Student: The binder covers one face of a largely hydrophobic helix, and a loop from farther along the chain, in a type II secretion system protein from Betaproteobacteria.

Target sequence: MLALIAAMGMVLATAGEVWHLAQQREKELELLFVGHQFRRAIAQYYEHAPDPNRRYPTSLDALLKDPRYPSTQRYLRRIYADPVGGGKEWGLVKGPAGEIYGVHSLSEEEPVKKSNFSVVDKNFEGKTKYSEWVFVHIPKPSPAR

Starting binder, a 63-residue minibinder: SPMKRMLKALIRKIKAKISLFEGMVRSLERKGKPEDKADIAILKGMIRELKKQLRIVEEAYNQ

Predicted starting complex, target first:
């Protein structure tokens, strides 16, 4: 009887660690999905400039309703929370005039996923912090003319 | 990496527990006492649970 109580305790001791790991994997998959939504929305804002001078948004709210248009132009359904960071704030990749090129988590926790990233996320391989998974739009180089 | 090292340590820990419990089951089955039947079933259930835990950690390790 005492041996079975001890055995049950050994199973429970690892169950908590495994549960935390499974939750972390689920949250980081959600982070990748949400980060792609922000990247896509920023790209759409950039490409849909009303003039030939393509510009990045200066606030995330511009992705919900583009202030450059009188009608509602929406690139994102809502300002998604960072599923890993536990808060509502994102790190912003900003230019000198306040242009937002991308977002990243503020979490300093180490990712579980280290490899097998999609092509657009290949630079995430081997990163040691979620804050290093930076979801930026990189415009395609214009063809000569 | 610290994550890979932690996962590897957890894999080793779970495998060691599985091996221990499998030995306990073999010992009880060898004796064949009817009063141990419930204990064997409980231990086999614990082994099944530990194998589920092991698969989860191994998947994360290979990410």
């Amino acid at each position: 009887m005492l041996a079975l109580i001890a055995a049950m305790g050994m199973v429970l001791a690892t169950a908590g660690e495994v549960w935390h790991l499974a939750q972390q994997r689920e949250k980081e998959l959600e982070l990748l999905f949400v980060g792609h939504q922000f990247r896509r929305a920023i790209a759409q804002y950039y490409e849909h400039a009303p003039d030939p001078n393509r510009r990045y948004p200066t606030s995330l709210d511009a992705l919900l309703k583009d202030p450059r248009y009188p009608s509602t132009q929406r690139y994102l359904r809502r300002i998604y929370a960072d599923p890993v960071g536990g808060g509502k704030e994102w790190g912003l990749v900003k230019g000198p005039a306040g242009e937002i090129y991308g977002v990243h988590s503020l979490s300093e926790e180490e990712p579980v996923k280290k490899s097998n990233f999609s092509v657009v996320d290949k630079n995430f391989e081997g990163k040691t912090k979620y804050s290093e998974w930076v979801f930026v739009h990189i415009p395609k180089p214009s063809p000569a003319r | 990496s610290p994550m890979k090292r932690m996962l590897k340590a957890l894999i080793r820990k779970i495998k060691a527990k599985i091996s221990l419990f499998e030995g306990m089951v073999r010992s009880l089955e060898r004796k064949g006492k009817p009063e141990d039947k419930a204990d064997i079933a409980i231990l086999k259930g614990m082994i099944r649970e530990l194998k589920k835990q092991l698969r989860i950690v191994e998947e994360a390790y290979n990410q």

How do they fit together?

Tutor: The binder lays two helices along the target's helix, from L4 to R25, while its ends reach the target's loop around E110 to S115. All structures and outcomes here are model predictions, untested by experiment.

Student: What does Q63M do to the binder?

Tutor: Computed binding stays about level. At the binder's tip, Q63 rests against target K113 and makes a backbone hydrogen bond to S115. Methionine loses that bond but reaches target R25, perhaps an even trade. The starting design remains the current lead.

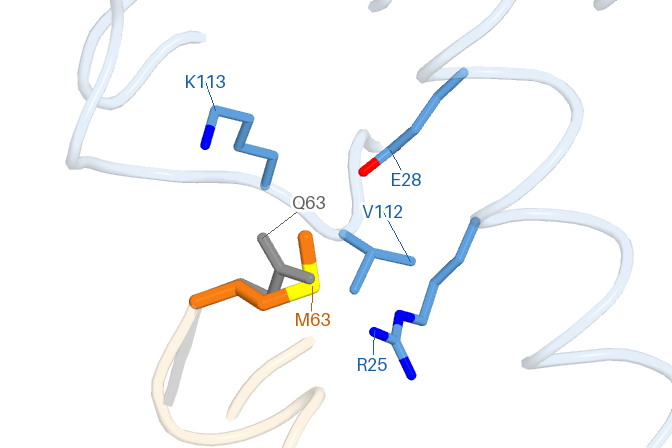
Q63M near target R25 and K113, with the old side chain gray, the new one orange and target residues blue. Only one of the repeated predictions is pictured each time, with dashes for its possible hydrogen bonds; the description keeps to bonds found in a majority of the models.

Student: What about L7K/E59T?

Tutor: The modelled interface deteriorates sharply, leaving no reliable placement for the binder. In the current lead, L7 lies against target L21 and E59 forms a salt bridge with target R25. One change puts charge into a hydrophobic contact and the other removes a charge pair, so either could be responsible.

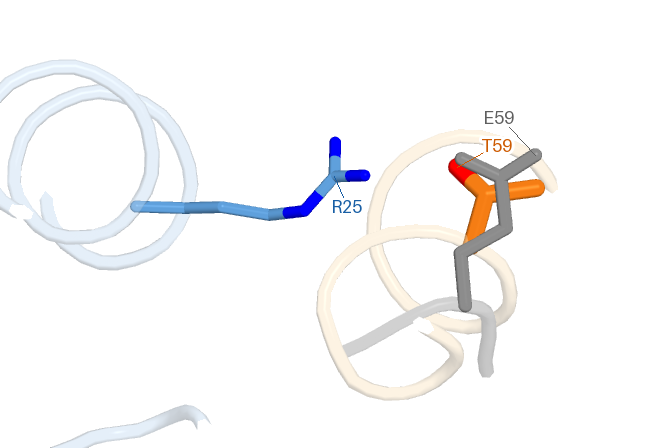
E59T beside target R25.

Student: And M3E/K17R?

Tutor: That design is predicted to bind worse, and its position is uncertain. Binder M3 sits against target E110 and V112, where glutamate might be repelled by E110. Binder K17 touches target M10 and T14 and hydrogen-bonds to M10's backbone, a fit arginine may not reproduce.

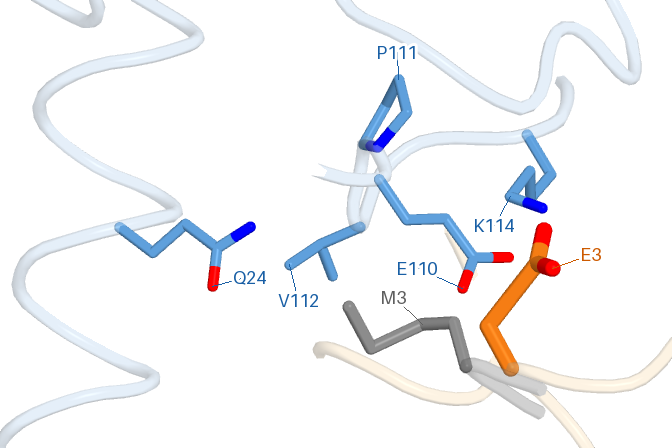
M3E near target E110 and V112, overlaid on the earlier design's pose.

Student: Suppose the pair is L10R/K17R?

Tutor: Computed binding goes far down, with no dependable arrangement. Binder L10 leans on target E17, so arginine might look like a natural partner, but it gives up a hydrophobic side chain. K17R appears in both weakened designs, though never alone, so its share is unknown.

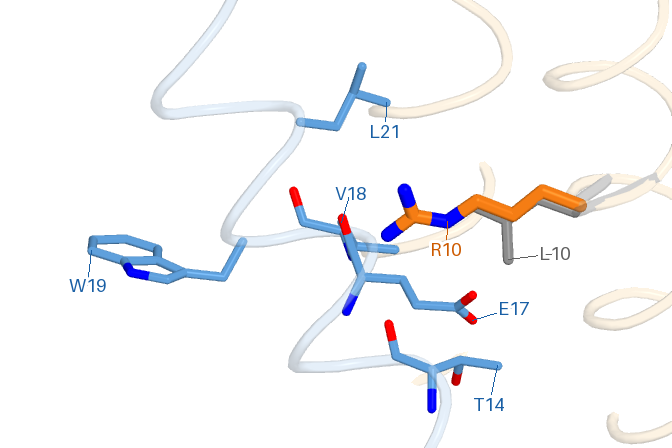
L10R near target T14, E17 and V18, superimposed on the earlier design's pose.

Student: How does F21Y/L43F fare?

Tutor: It is predicted to bind much worse, and the binder cannot be placed with confidence. Binder F21 covers target A7, M10 and V11, while L43 meets target L4. A hydroxyl may be hard to bury in that nonpolar patch, and a ring at 43 may crowd its neighbours.

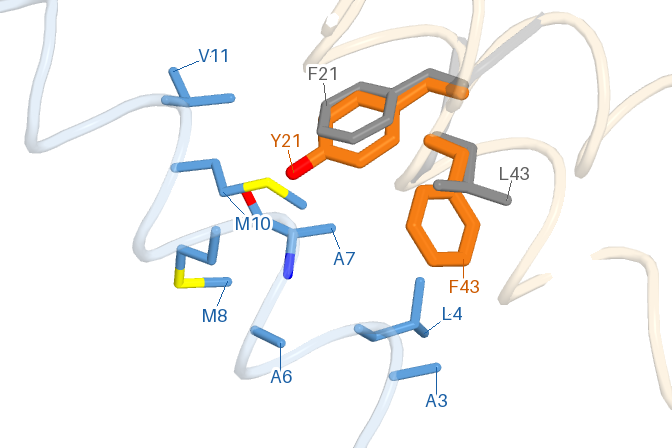
F21Y/L43F among target L4, A7, M10 and V11, overlaid on the earlier design's pose.

Student: What happens with E59K?

Tutor: Computed binding goes down, and the docking becomes uncertain. Lysine replaces the salt bridge to target R25 with like charges side by side, which plausibly repel.

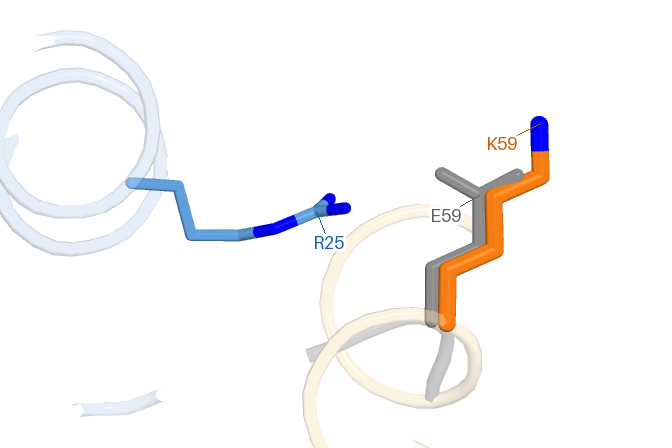
E59K next to target R25.

Student: And A60E?

Tutor: The modelled interface deteriorates greatly, with no trustworthy pose. Binder A60, late in the second helix, nestles against target L21. A carboxylate probably suits that hydrophobic neighbour poorly, even with target R25 nearby.

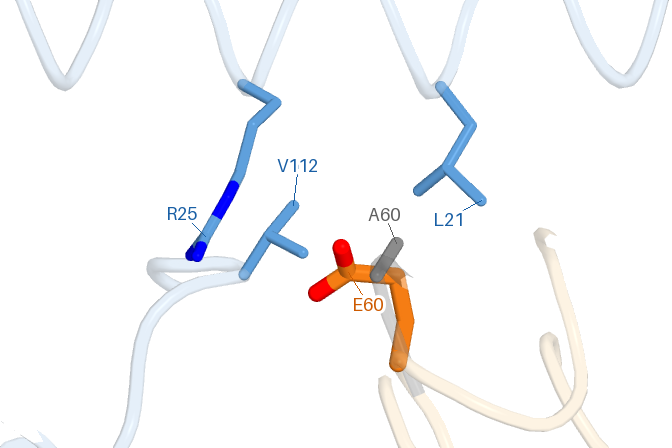
A60E near target L21, R25 and V112.

Student: What does L7K do alone?

Tutor: It is predicted to weaken binding, though less than L7K/E59T. There is again no firm placement to inspect, but losing the leucine against target L21 is a likely cause. None of these changes is kept.

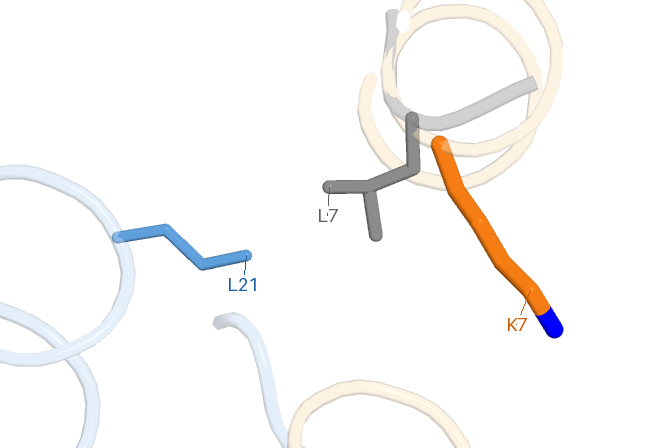
L7K beside target L21.

Student: How about M46L?

Tutor: Computed binding goes up. Leucine, in the second helix, touches the same target residues as methionine: A7, M8 and V11. Nearby, binder I42 now reaches target L4, and E49 reaches V11. The branched, less flexible side chain may seat the helix more snugly. This becomes the current lead.

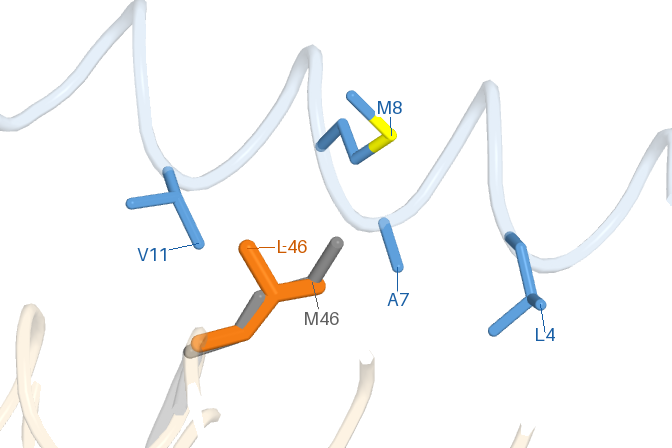
M46L facing target A7, M8 and V11.

Student: What does Q63N do on that background?

Tutor: It is predicted to bind far better. In the current lead, Q63 holds target S115 through backbone hydrogen bonding. Asparagine loses the backbone-to-backbone link, retains a bond to S115 and settles against target K113. The shorter amide may fit the loop more neatly, although these contacts hardly explain so large a gain. The current lead now carries M46L/Q63N.

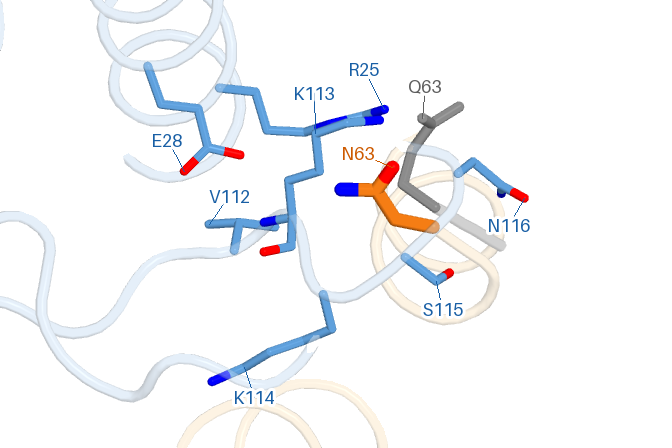
Q63N near target K113, K114 and S115.

Student: And Q53M?

Tutor: Computed binding is essentially unchanged. Binder Q53 hydrogen-bonds to target T14 and the backbone of V11, and lies against T14, A15 and V18. Methionine keeps the packing without those bonds, while binder K13 and K17 lose contact with T14. Hydrophobic contact may make up the difference, but the change is not kept.

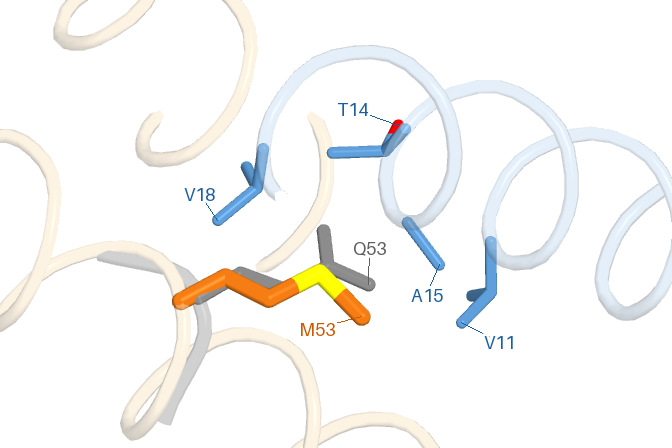
Q53M among target V11, T14, A15 and V18.

Student: What about L10W?

Tutor: The modelled interface deteriorates badly, and no convincing pose emerges. Tryptophan is much bulkier than the leucine resting on target E17. The arginine in L10R/K17R is also larger, so space may be limited here.

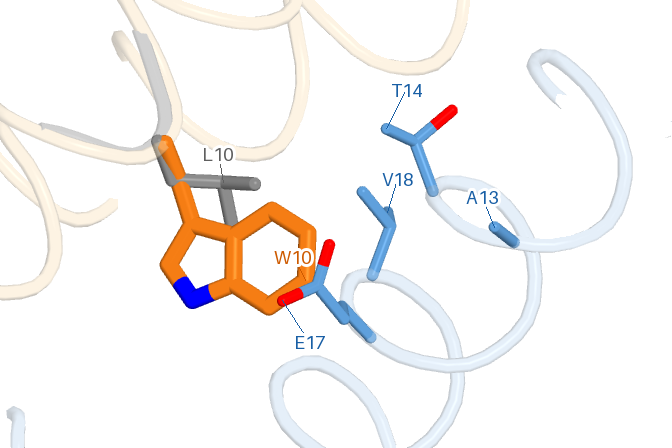
L10W near target T14, E17 and V18, superimposed on the earlier design's pose.

Student: How does S1E/F21Y turn out?

Tutor: Computed binding drops steeply, with the binder's location unresolved. Binder S1 only grazes target E110 and K114, whereas F21 sits on the nonpolar patch. Two poor predictions now share F21Y, which casts suspicion on its hydroxyl without isolating it.

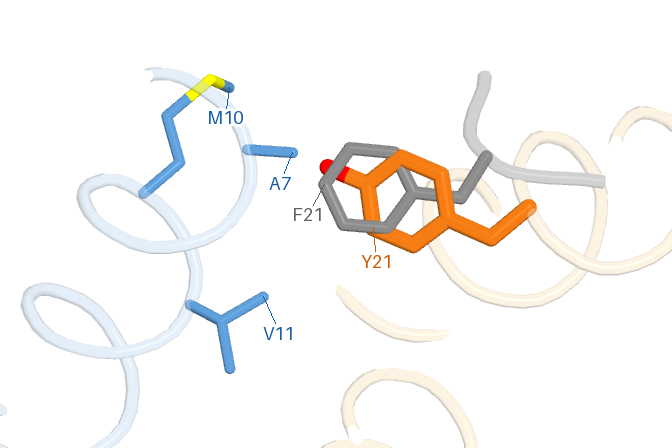
F21Y facing target A7, M10 and V11.

Student: What about M3K/L50F?

Tutor: It is predicted to bind far worse. Binder K3 preserves methionine's contacts and adds a hydrogen bond to target Q24. F50 extends from target V11 to M10, and binder E59 regains its bridge to R25, absent in the current lead. However, binder I14 and K17 lose target T14, and K17 loses its bond to M10. The larger ring might displace the first helix, but the lysine could also contribute.

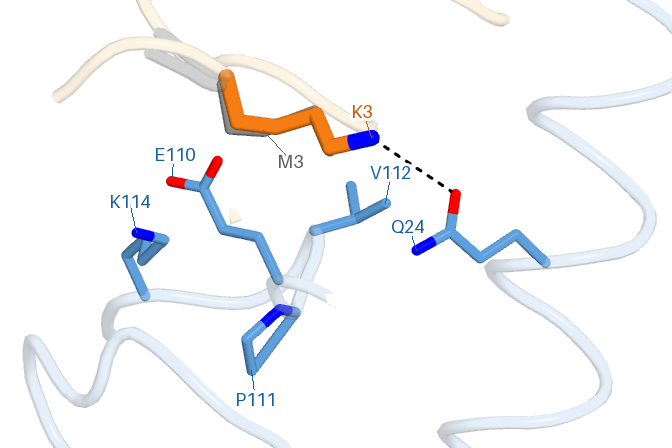
M3K near target Q24, E110 and V112.

Student: And A60E/N63Q?

Tutor: Computed binding goes down a long way. Binder E60 gains a salt bridge to target R25 and touches V112, but leaves L21. Q63 adds hydrogen bonds to the target backbone at V112 and K114, while binder K13 and K17 lose T14. Each residue has already fared worse than its alternative in a single change, and the added polar bonds apparently do not compensate.

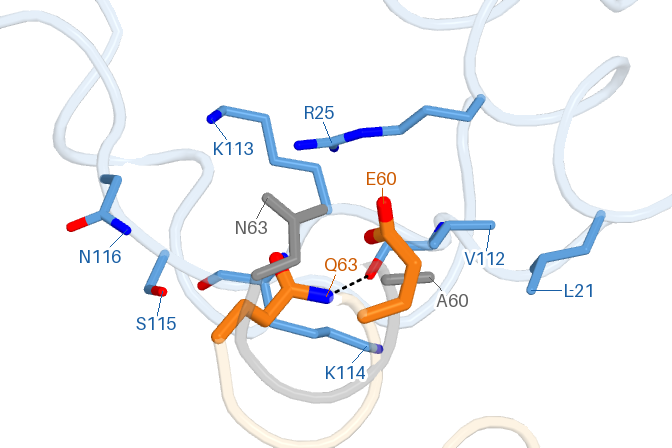
A60E/N63Q near target L21, R25, V112 and K114.

Student: What does L46A do?

Tutor: It is predicted to weaken binding. Alanine only brushes target A7 and V11 and misses M8. Binder F21, L43 and Q53 also lose contacts, despite gains at L10 and D39. This position seems to need enough hydrophobic bulk to support its neighbours.

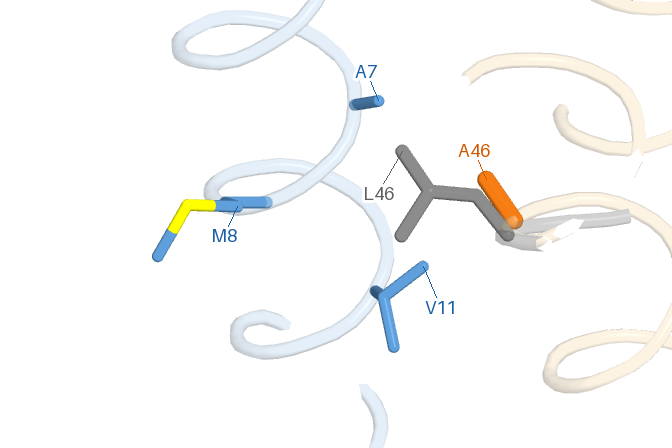
L46A opposite target A7, M8 and V11.

Student: How does K17Q/D39E compare?

Tutor: The modelled interface improves. Binder Q17 still touches target M10 but gives up lysine's hydrogen bond and contact with T14, and binder I14 loses T14 too. E39 meets target L4 just as aspartate does. The contacts don't explain the gain, though removing charge beside M10 or using a better helix former at 39 might help. Both changes enter the current lead.

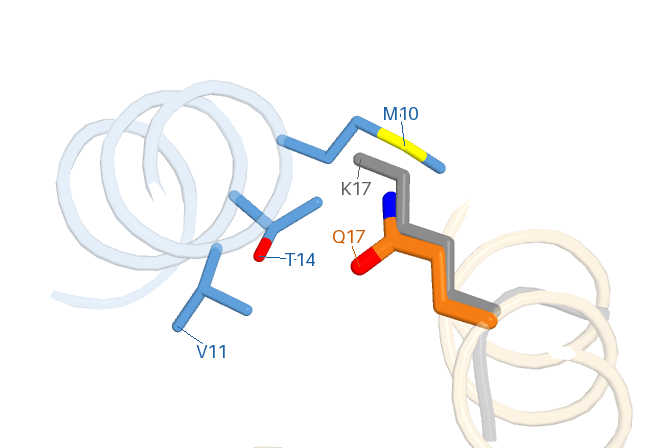
K17Q near target M10, V11 and T14.

Student: And Q17Y/A60I?

Tutor: That pair is predicted to strengthen binding. Binder Y17 spans target M10 and T14. I60 keeps alanine's contacts with target L21 and R25 and adds a backbone hydrogen bond to R25. Binder N63 gains one to K113, while V57 leaves L21. Larger nonpolar surfaces may cover the target better, though neither change can take sole credit. Both are carried forward.

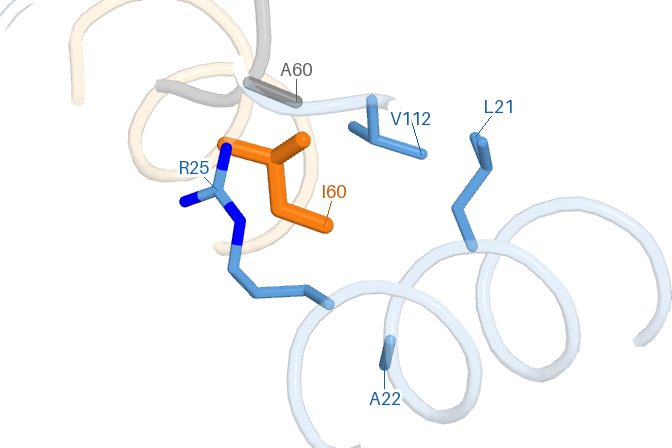
A60I near target L21, A22 and R25.

Student: What happens with M3V/K13Y?

Tutor: Computed binding falls heavily, and the model offers no secure placement. Valine may be too short to match M3's reach to target E110 and V112, and tyrosine cannot form K13's salt bridge with target E17. The current lead stands.

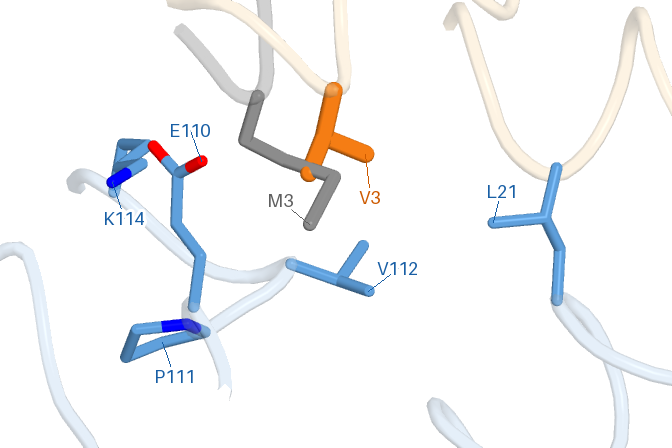
M3V near target E110, P111 and V112.

Student: Which design comes out best overall?

Tutor: The one carrying K17Y/D39E/M46L/A60I/Q63N. It is predicted to bind far better than the start, with a confidently modelled interface.

Its sequence is: SPMKRMLKALIRKIKAYISLFEGMVRSLERKGKPEDKAEIAILKGLIRELKKQLRIVEEIYNN

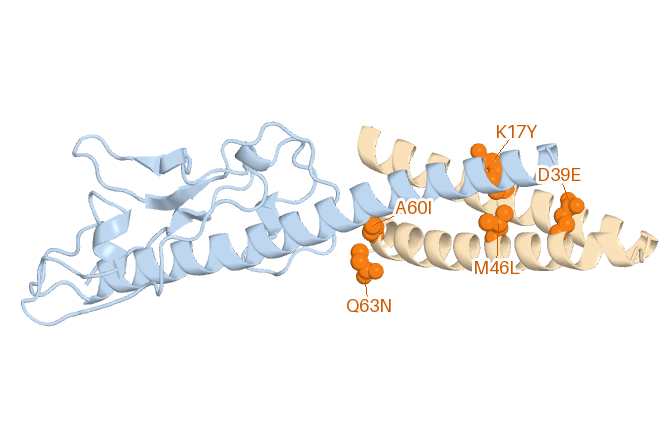
The final complex, with the target pale blue, the binder pale orange and side chains that differ from the start as orange spheres.

Student: So what does this target want from a binder?

Tutor: The predictions favor hydrophobic coverage along its helix. Binder F21 and L46 carry the patch around target A7 and V11, supported by L43 and L50, with leucine preferred over methionine or alanine at 46. Binder L7 and I60 cover target L21, and L10 rests on E17. Y17, E39 and I60 are favored, though each arrives in a paired change.

At the target's loop, the predictions favor asparagine at binder position 63, and every design replacing M3 fares worse, always alongside another change. Binder K13 keeps its salt bridge to target E17, while position 53 accepts glutamine or methionine.

They argue against lysine at binder positions 7 and 59, glutamate at 60, tryptophan at 10 and, less certainly, tyrosine at 21. Extra hydrogen bonds or salt bridges do not ensure better predicted binding, particularly when packing along the target's helix is lost.